# Changing a nanobody against a MIP18 family-like protein

The target is a MIP18 family-like domain-containing protein from Bacteroidota.

Target sequence: MIISLTEPYSNEKLKAQQALYNVIDPELFVNVVDLGLIYEIAFGDDDSISVTMTLSTPHCPMGEAITNGVKNALEMTFPGKKADINLTFDPPWSFEMLTEEGRAQLGV

Starting nanobody, numbered sequentially along the chain: EVQLVESGGGLVQTGDSLRLSCAASGSNFSINSYAWFRQAPGKQRELVARVSSEGSTLYADFAKVRFTISRDTAKQTVYLQMSSLRPEDTAVYYCAVGLAVSVYWGQGTQVTVSS

Predicted starting complex, target first:
Amino acid sequence: MIISLTEPYSNEKLKAQQALYNVIDPELFVNVVDLGLIYEIAFGDDDSISVTMTLSTPHCPMGEAITNGVKNALEMTFPGKKADINLTFDPPWSFEMLTEEGRAQLGV
Amino acid sequence: EVQLVESGGGLVQTGDSLRLSCAASGSNFSINSYAWFRQAPGKQRELVARVSSEGSTLYADFAKVRFTISRDTAKQTVYLQMSSLRPEDTAVYYCAVGLAVSVYWGQGTQVTVSS
């Protein structure tokens, strides 16, 4: 996910992304940012955070743990805001979504 | 307390085989995913192989032909069978377990492959 410094809420989006580096996918052993699982983070004027994200497979047995981990990380980072997770598989995740660091960690 | 204890490392020669073991305790083995990572001096830690709770595997490209990850629930142990070893496989090999949204690491076992 790329964040423009001129877009609305850019400072909040950068802070959110930094927090999500601590959320690890326990199936692939890489954080959700470097896996490319986070498609969008949107901040609303009503103290809301909306996260559009995916999982490595639609039937990931750890999917609830991962989405709860994202929600919890953001709500701890932004006290008073409520994070909602919009889980999508369109587009489906693939190894092409890895960051350079994610590829290095997976050796692909 | 989650514990991972690696064993089976040592000094071997090019072309040798070696089996690493990782004894796991302190969590529910049958629902966890396990991995082997390695770290050579001056390099980043990199995945060697991962096995899911359901037995599906993922291998780094360098490992796909020569290495096999497996798990034994009765023994609560994860294995890495390495064959046709080369000097570039020299590294500390770490066992890892994914719990919730975190990773726990063993202390590592040294593998050294001489030419």
């Amino acid at each position: 996910m790329i964040i423009s410094l001129t877009e609305p809420y850019s400072n909040e989006k950068l802070k959110a992304q930094q927090a999500l580096y601590n959320v690890i996918d326990p199936e692939l052993f890489v954080n959700v940012v470097d896996l490319g699982l986070i498609y969008e983070i949107a901040f609303g004027d009503d103290d809301s955070i909306s996260v559009t994200m995916t999982l490595s497979t639609p039937h990931c047995p750890m999917g609830e743990a991962i989405t709860n981990g994202v929600k919890n990380a953001l709500e701890m980072t932004f006290p008073g805001k409520k994070a909602d997770i919009n889980l999508t598989f369109d587009p489906p995740w693939s190894f092409e979504m890895l960051t350079e660091e994610g590829r290095a960690q997976l050796g692909v | 307390e989650v514990q991972l204890v690696e064993s089976g490392g040592g000094l071997v020669q090019t072309g040798d085989s070696l089996r690493l073991s990782c004894a796991a305790s302190g969590s529910n083995f049958s629902i966890n995913s396990y991995a082997w990572f390695r770290q050579a001096p001056g390099k980043q830690r990199e995945l060697v192989a991962r096995v899911s709770s359901e037995g599906s595997t993922l291998y780094a490209d360098f490992a796909k032909v020569r290495f096999t990850i497996s798990r034994d629930t009765a023994k609560q142990t994860v294995y890495l069978q390495m064959s046709s070893l080369r000097p570039e496989d020299t590294a500390v090999y770490y066992c890892a377990v994914g719990l919730a949204v975190s990773v726990y690491w063993g202390q590592g076992t040294q593998v050294t492959v001489s030419s």

All structures and shifts in binding described here are computed, not measured.

## Mutant 1

Q: What do A96P and S102E do in CDR3?

A: They are predicted to impair binding. Ala96 packs against target Phe29 and Ser102 grazes target Ile24, but the mutant has no reliable pose. Proline may distort the backbone, or glutamate may suit its greasy neighbor poorly.

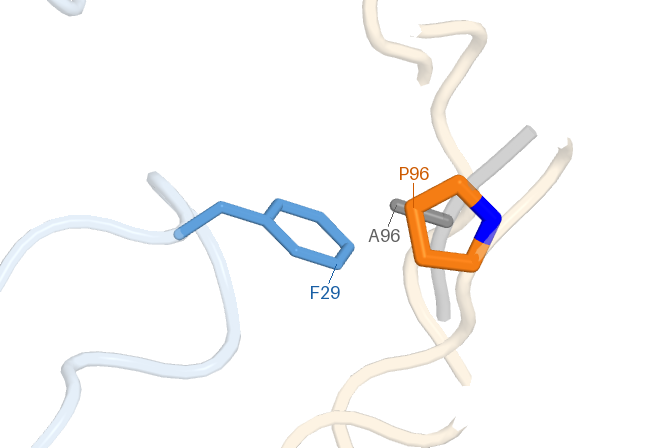
A96P beside target Phe29, with the old side chain gray, the new one orange and target residues blue. Dashes in these pictures mark polar contacts in a single prediction; some don't hold up in repeat predictions, and the text doesn't count them.

## Mutant 2

Q: How does S52W in CDR2 fare with V103L in CDR3?

A: Predicted affinity is much lower. Ser52 only brushes target Glu27, while Val103 rests against target Ile24 and Phe29. Both replacements are larger, so crowding is plausible, though no dependable pose emerges to show it.

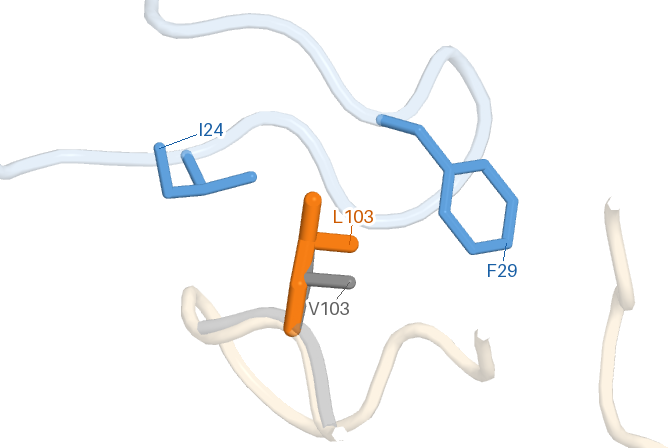
V103L with target Ile24 and Phe29.

## Mutant 3

Q: What about R50H in CDR2 with V103M?

A: The pair is computed to be strongly unfavorable. Arg50 hydrogen-bonds to the backbone of target Glu27 and lies against target Phe29. The mutant's placement is uncertain, but histidine may lack arginine's reach, and methionine lacks valine's compact shape.

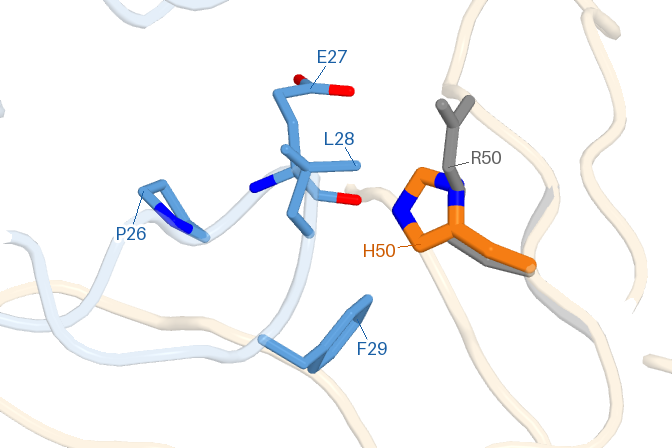
R50H laid onto the earlier pose, near target Glu27, Leu28 and Phe29.

## Mutant 4

Q: What happens with G98D and A100Y in CDR3?

A: This mutant is far inferior by the score and cannot be placed confidently. The original residues both skim target Pro26, with Gly98 also near target Phe29 and Ala100 near target Ile24 and Ala65. A charge or a large ring may fit poorly there.

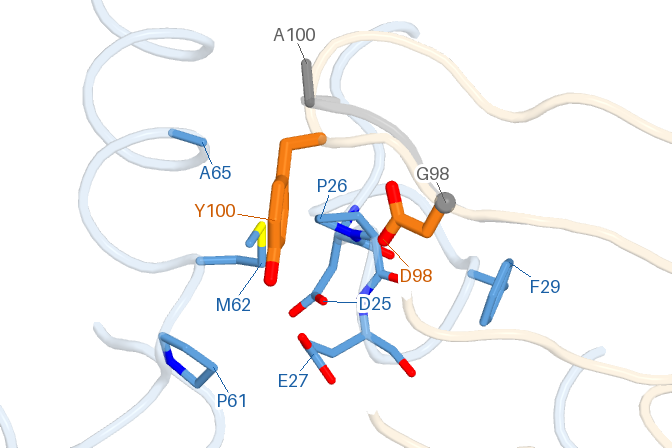
A100Y and G98D laid onto the earlier pose, near target Pro26, Phe29 and Ala65.

## Mutant 5

Q: How do Y34F in CDR1 and R50Y compare with the start?

A: They are predicted to impair binding severely, and no trustworthy pose results. Tyr34 hardly touches target Phe29 and loses only a hydroxyl. Losing Arg50's hydrogen bond and flexible packing seems the likelier cause, although the changes are not separated.

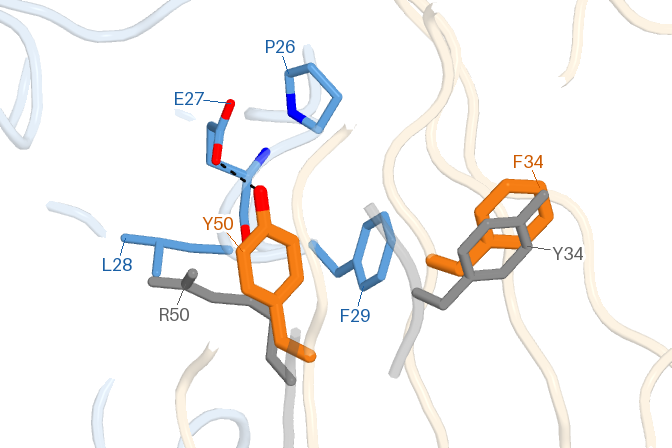
R50Y and Y34F with target Pro26, Glu27, Leu28 and Phe29.

## Mutant 6

Q: What comes of L58Y in CDR2 plus V103P?

A: Predicted affinity is far lower, again without a settled pose. Leu58 lightly touches target Leu28 and Phe95, and tyrosine adds bulk there. Proline restricts the backbone at 103, which could upset the packing on target Ile24 and Phe29.

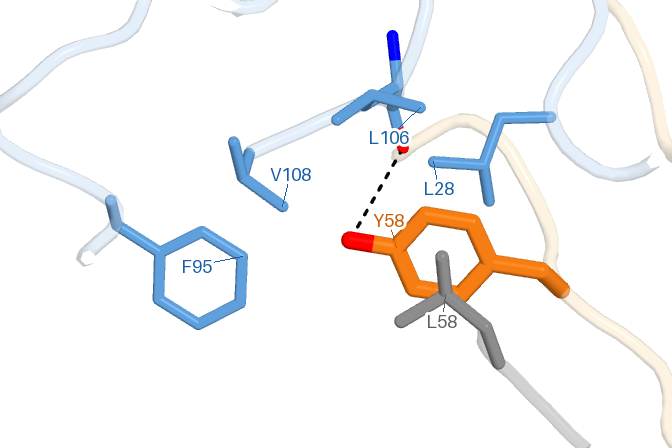
L58Y with target Leu28, Phe95, Leu106 and Val108.

## Mutant 7

Q: What do A100S and V101T do in CDR3?

A: They are computed to be favorable, making this the running best. Ser100 keeps alanine's light contacts and also grazes target Met62. Thr101, shaped like valine, retains the packing on target Val23 and the backbone hydrogen bond to target Ile24, but stops packing on target Gly69. Small polar groups may suit this edge, though the contacts explain little of the gain.

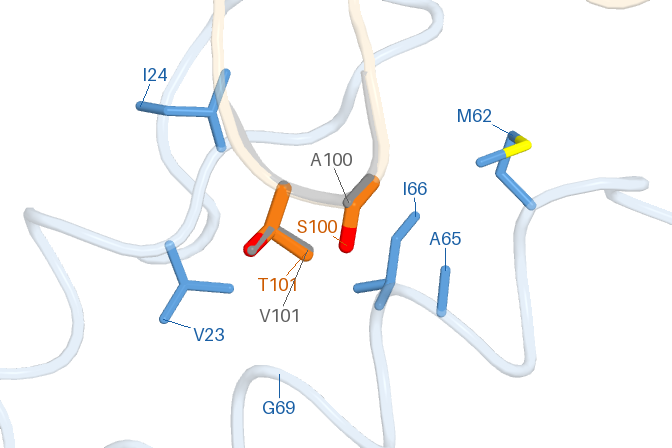
V101T and A100S with target Val23, Ile24, Met62 and Gly69.

## Mutant 8

Q: How does the running best take S33P in CDR1 and S102G in CDR3?

A: The mutant is superior by the score, and both changes carry forward. Pro33 gives up serine's hydrogen bond to target Glu27 but packs on target Met62 as well as Glu27 and Phe29. Gly102 now skims target Pro26 and Ala65 instead of Ile24.

The pose shifts: binder Leu47 gains packing on target Phe29 and Gln105, and Arg50 on target Leu28, while Thr101 loses its packing and backbone bond. Broader nonpolar contact may outweigh the lost hydrogen bonds.

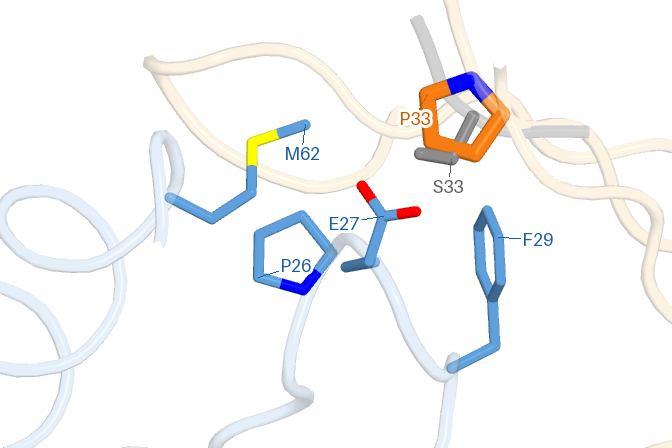
S33P with target Pro26, Glu27, Phe29 and Met62.

## Mutant 9

Q: What is the effect of N28S in CDR1 and Y59Q in CDR2?

A: Predicted affinity is about the same, so the running best stands. Binder residue 28 has no steady target contact either way. Tyr59's backbone hydrogen bond to target Gly107 becomes a light touch with glutamine, at little apparent cost.

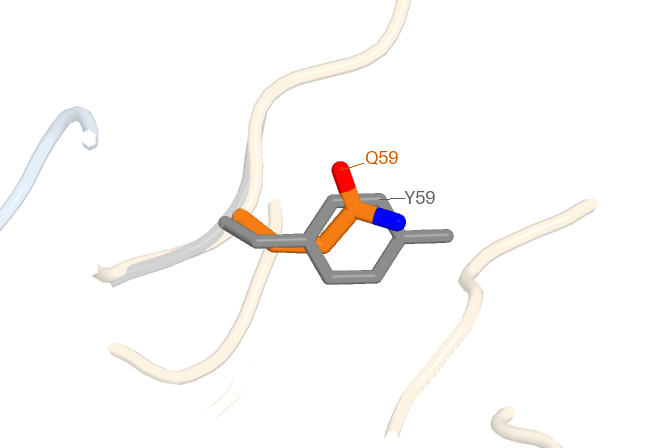
Y59Q, with no target residue close enough to draw.

## Mutant 10

Q: How do S100F and G102M fare in CDR3?

A: They are computed to be highly unfavorable. Phe100 grazes target Ile24 and Pro26 instead of Pro61, Met62 and Ala65, and Met102 finds no steady contact. The pose moves, and although binder Ser53 gains hydrogen bonds to target Glu27, Pro33 loses target Met62 and Leu47 loses target Phe29 and Gln105. Added bulk may dislodge the loop.

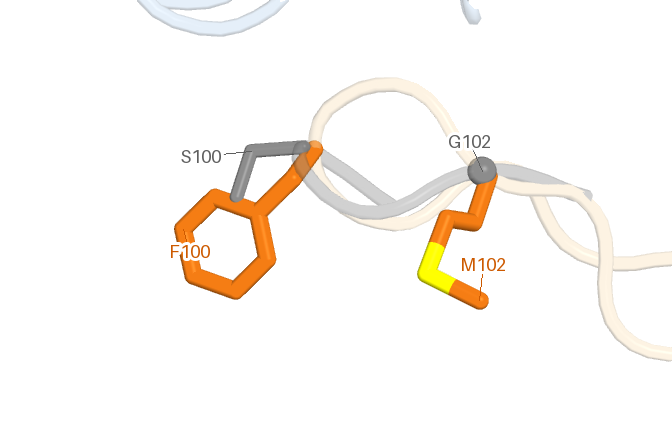
S100F and G102M, with the old binder laid onto the new pose and no target residue close enough to draw.

## Mutant 11

Q: What about P33M with L99F in CDR3?

A: Predicted affinity is much lower. Met33 still packs on target Glu27 and Phe29 but loses target Met62, while Phe99 makes the same glancing contacts as leucine. Proline's rigid ring may matter, or phenylalanine may be an awkward fit.

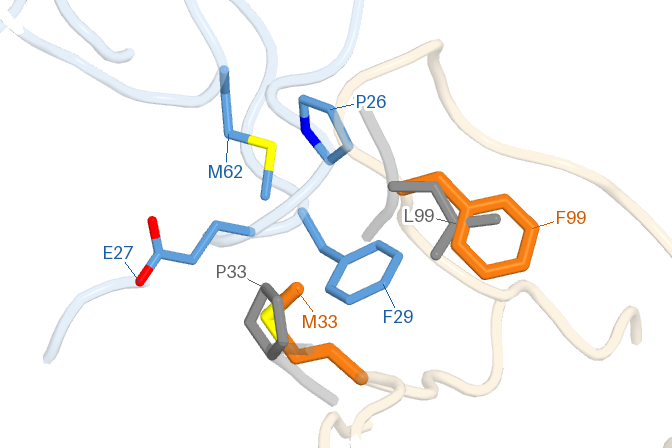
P33M and L99F with target Pro26, Glu27, Phe29 and Met62.

## Mutant 12

Q: What happens when N28S and Y59Q join I31D in CDR1 and S100E?

A: Together they are predicted to improve binding, and all four enter the running best. Binder residues 28 and 31 make no steady contact, Gln59 here keeps the backbone bond to target Gly107, and Glu100 grazes the same residues as serine. Arg50 stops packing on target Leu28.

The contacts do not explain the gain. Since N28S and Y59Q were neutral as a pair, the new acidic residues are the likelier contributors.

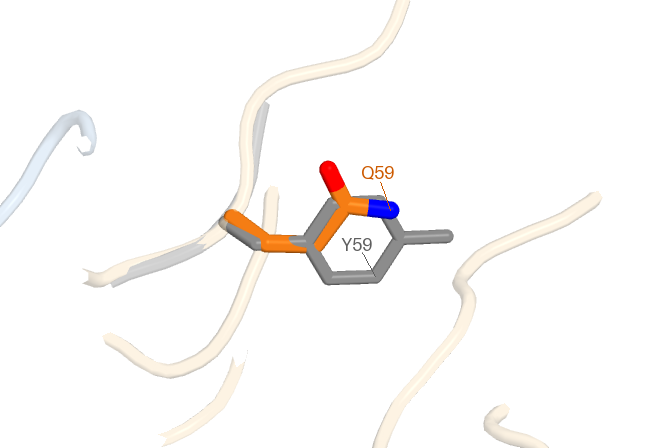
Y59Q, with no target residue near enough to be shown.

## Mutant 13

Q: How does P33K do alongside L99F?

A: This mutant is inferior by the score. Lys33 packs on target Glu27 and Phe29 without forming a salt bridge, and loses target Met62. Phe99 no longer brushes target Ala65. Binder Leu47 loses target Phe29 and Gln59 its backbone bond, apparently outweighing new contacts from Arg50 and Glu100. With L99F present in both mutants that replace Pro33, the cause stays ambiguous.

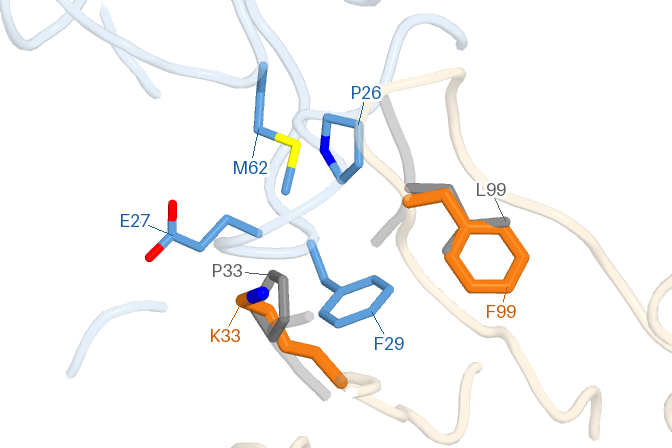
P33K and L99F with target Pro26, Glu27, Phe29 and Met62.

## Mutant 14

Q: What do G98R and V103I do in CDR3?

A: They are predicted to impair binding greatly, leaving no credible pose. Gly98 lies by target Pro26, Phe29 and Met62, where arginine may find no room. Val103 packs on target Ile24, Pro26 and Phe29, and even one extra carbon could disturb that fit.

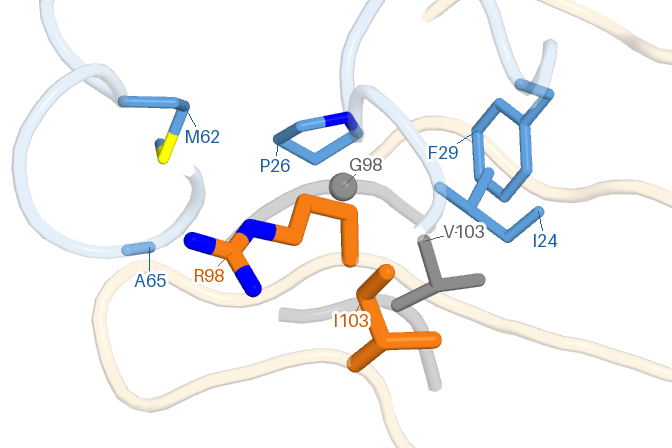
V103I and G98R with target Ile24, Pro26, Phe29 and Met62.

## Mutant 15

Q: How does A35L in CDR1 combine with S52F, L58I and E100D?

A: The set is computed to be very unfavorable. Leu35 still packs on target Phe29, but framework Phe37 and Leu47 no longer do, suggesting that leucine crowds them out. Ile58 loosens leucine's hold on target Leu106, and the shorter Asp100 loses touch with target Pro61. Phe52's new packing on target Leu28 and added hydrogen bonds elsewhere do not compensate.

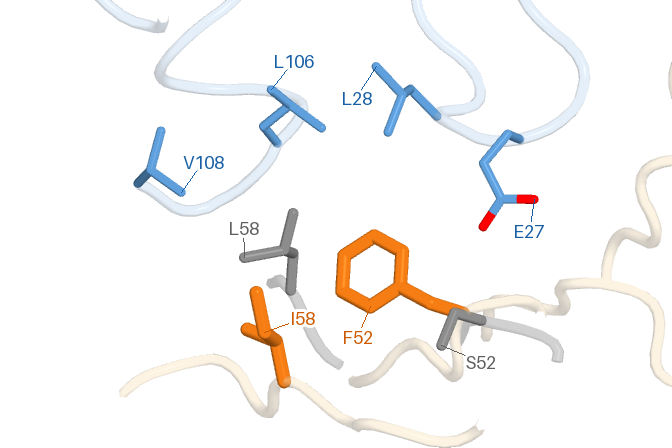
L58I and S52F with target Glu27, Leu28, Leu106 and Val108.

## Mutant 16

Q: What follows from S52N with V103D?

A: Predicted affinity is far lower, and the pose is unresolved. Asparagine is a modest change beside target Glu27. Aspartate, however, brings a charge to valine's place against nonpolar target Ile24, Pro26 and Phe29, probably the larger penalty.

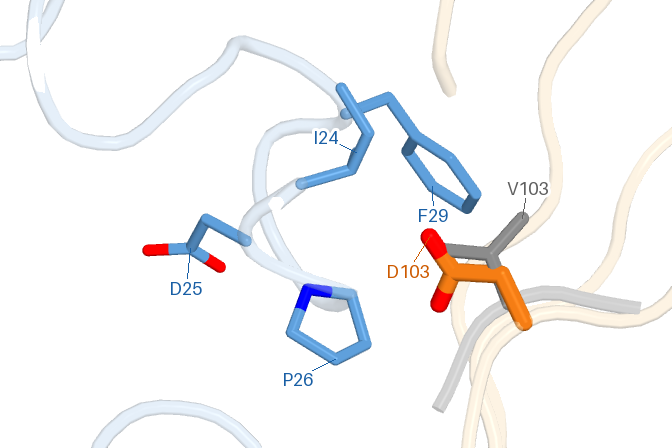
V103D laid onto the earlier pose, near target Ile24, Pro26 and Phe29.

## Mutant 17

Q: How do A96V and E100L fare in CDR3?

A: They are predicted to impair binding. Val96 keeps alanine's packing on target Phe29, and Leu100 packs on target Pro61, which glutamate only grazed. Yet binder Leu47 loses target Phe29, Ala60 loses target Gln105, and Gln59 loses its backbone bond. Either larger nonpolar group may nudge the framework away.

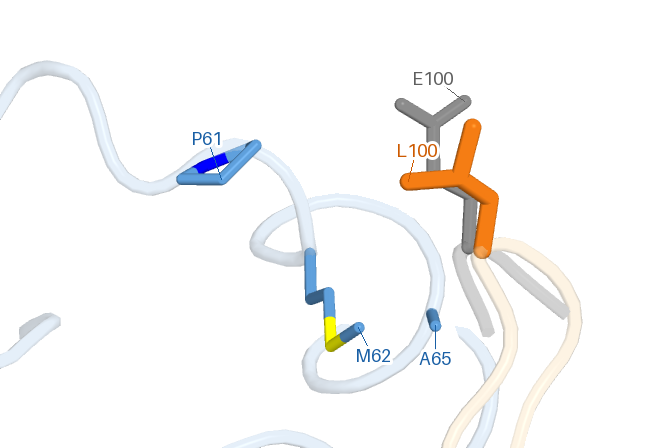
E100L with target Pro61, Met62 and Ala65.

## What this target wants

The best design overall is mutant 12, which carries N28S, I31D, S33P, Y59Q, A100E, V101T and S102G. Its modelled interface is confident, and it is far superior to the start by the score.

Final sequence: EVQLVESGGGLVQTGDSLRLSCAASGSSFSDNPYAWFRQAPGKQRELVARVSSEGSTLQADFAKVRFTISRDTAKQTVYLQMSSLRPEDTAVYYCAVGLETGVYWGQGTQVTVSS

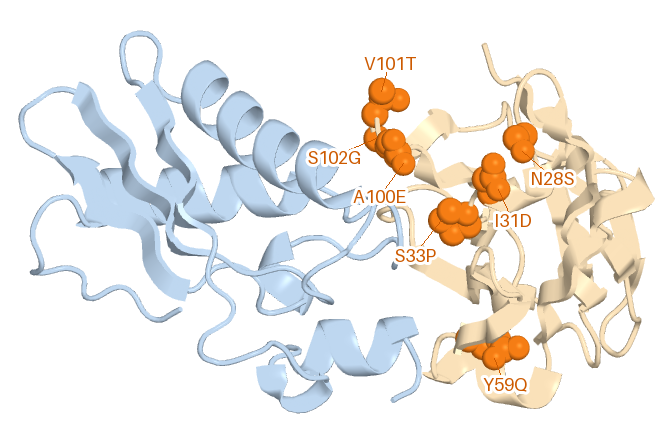
The final complex, with the target pale blue, the binder pale orange and side chains that differ from the start as orange spheres.

The predictions favor a snug, largely nonpolar cradle for target Phe29, built from binder Pro33, Ala35, Phe37, Leu47, Arg50, Ala96 and Val103. They favor alanine at 35 and 96, proline at 33, long arginine at 50 and compact valine at 103. A second patch holds the target's C-terminal end: Leu58 packs on target Leu106, Leu47 and Ala60 on target Gln105, and Gln59, Asp61 and Lys64 hydrogen-bond to the target's backbone.

In CDR3, the predictions favor glycine at 98 and 102, threonine at 101, and serine or glutamate at 100. They disfavor aromatic rings at binder positions 52, 99 and 100, and added bulk or charge around target Phe29, even when new contacts appear. Because changes always came in groups, these single-position preferences remain inferences.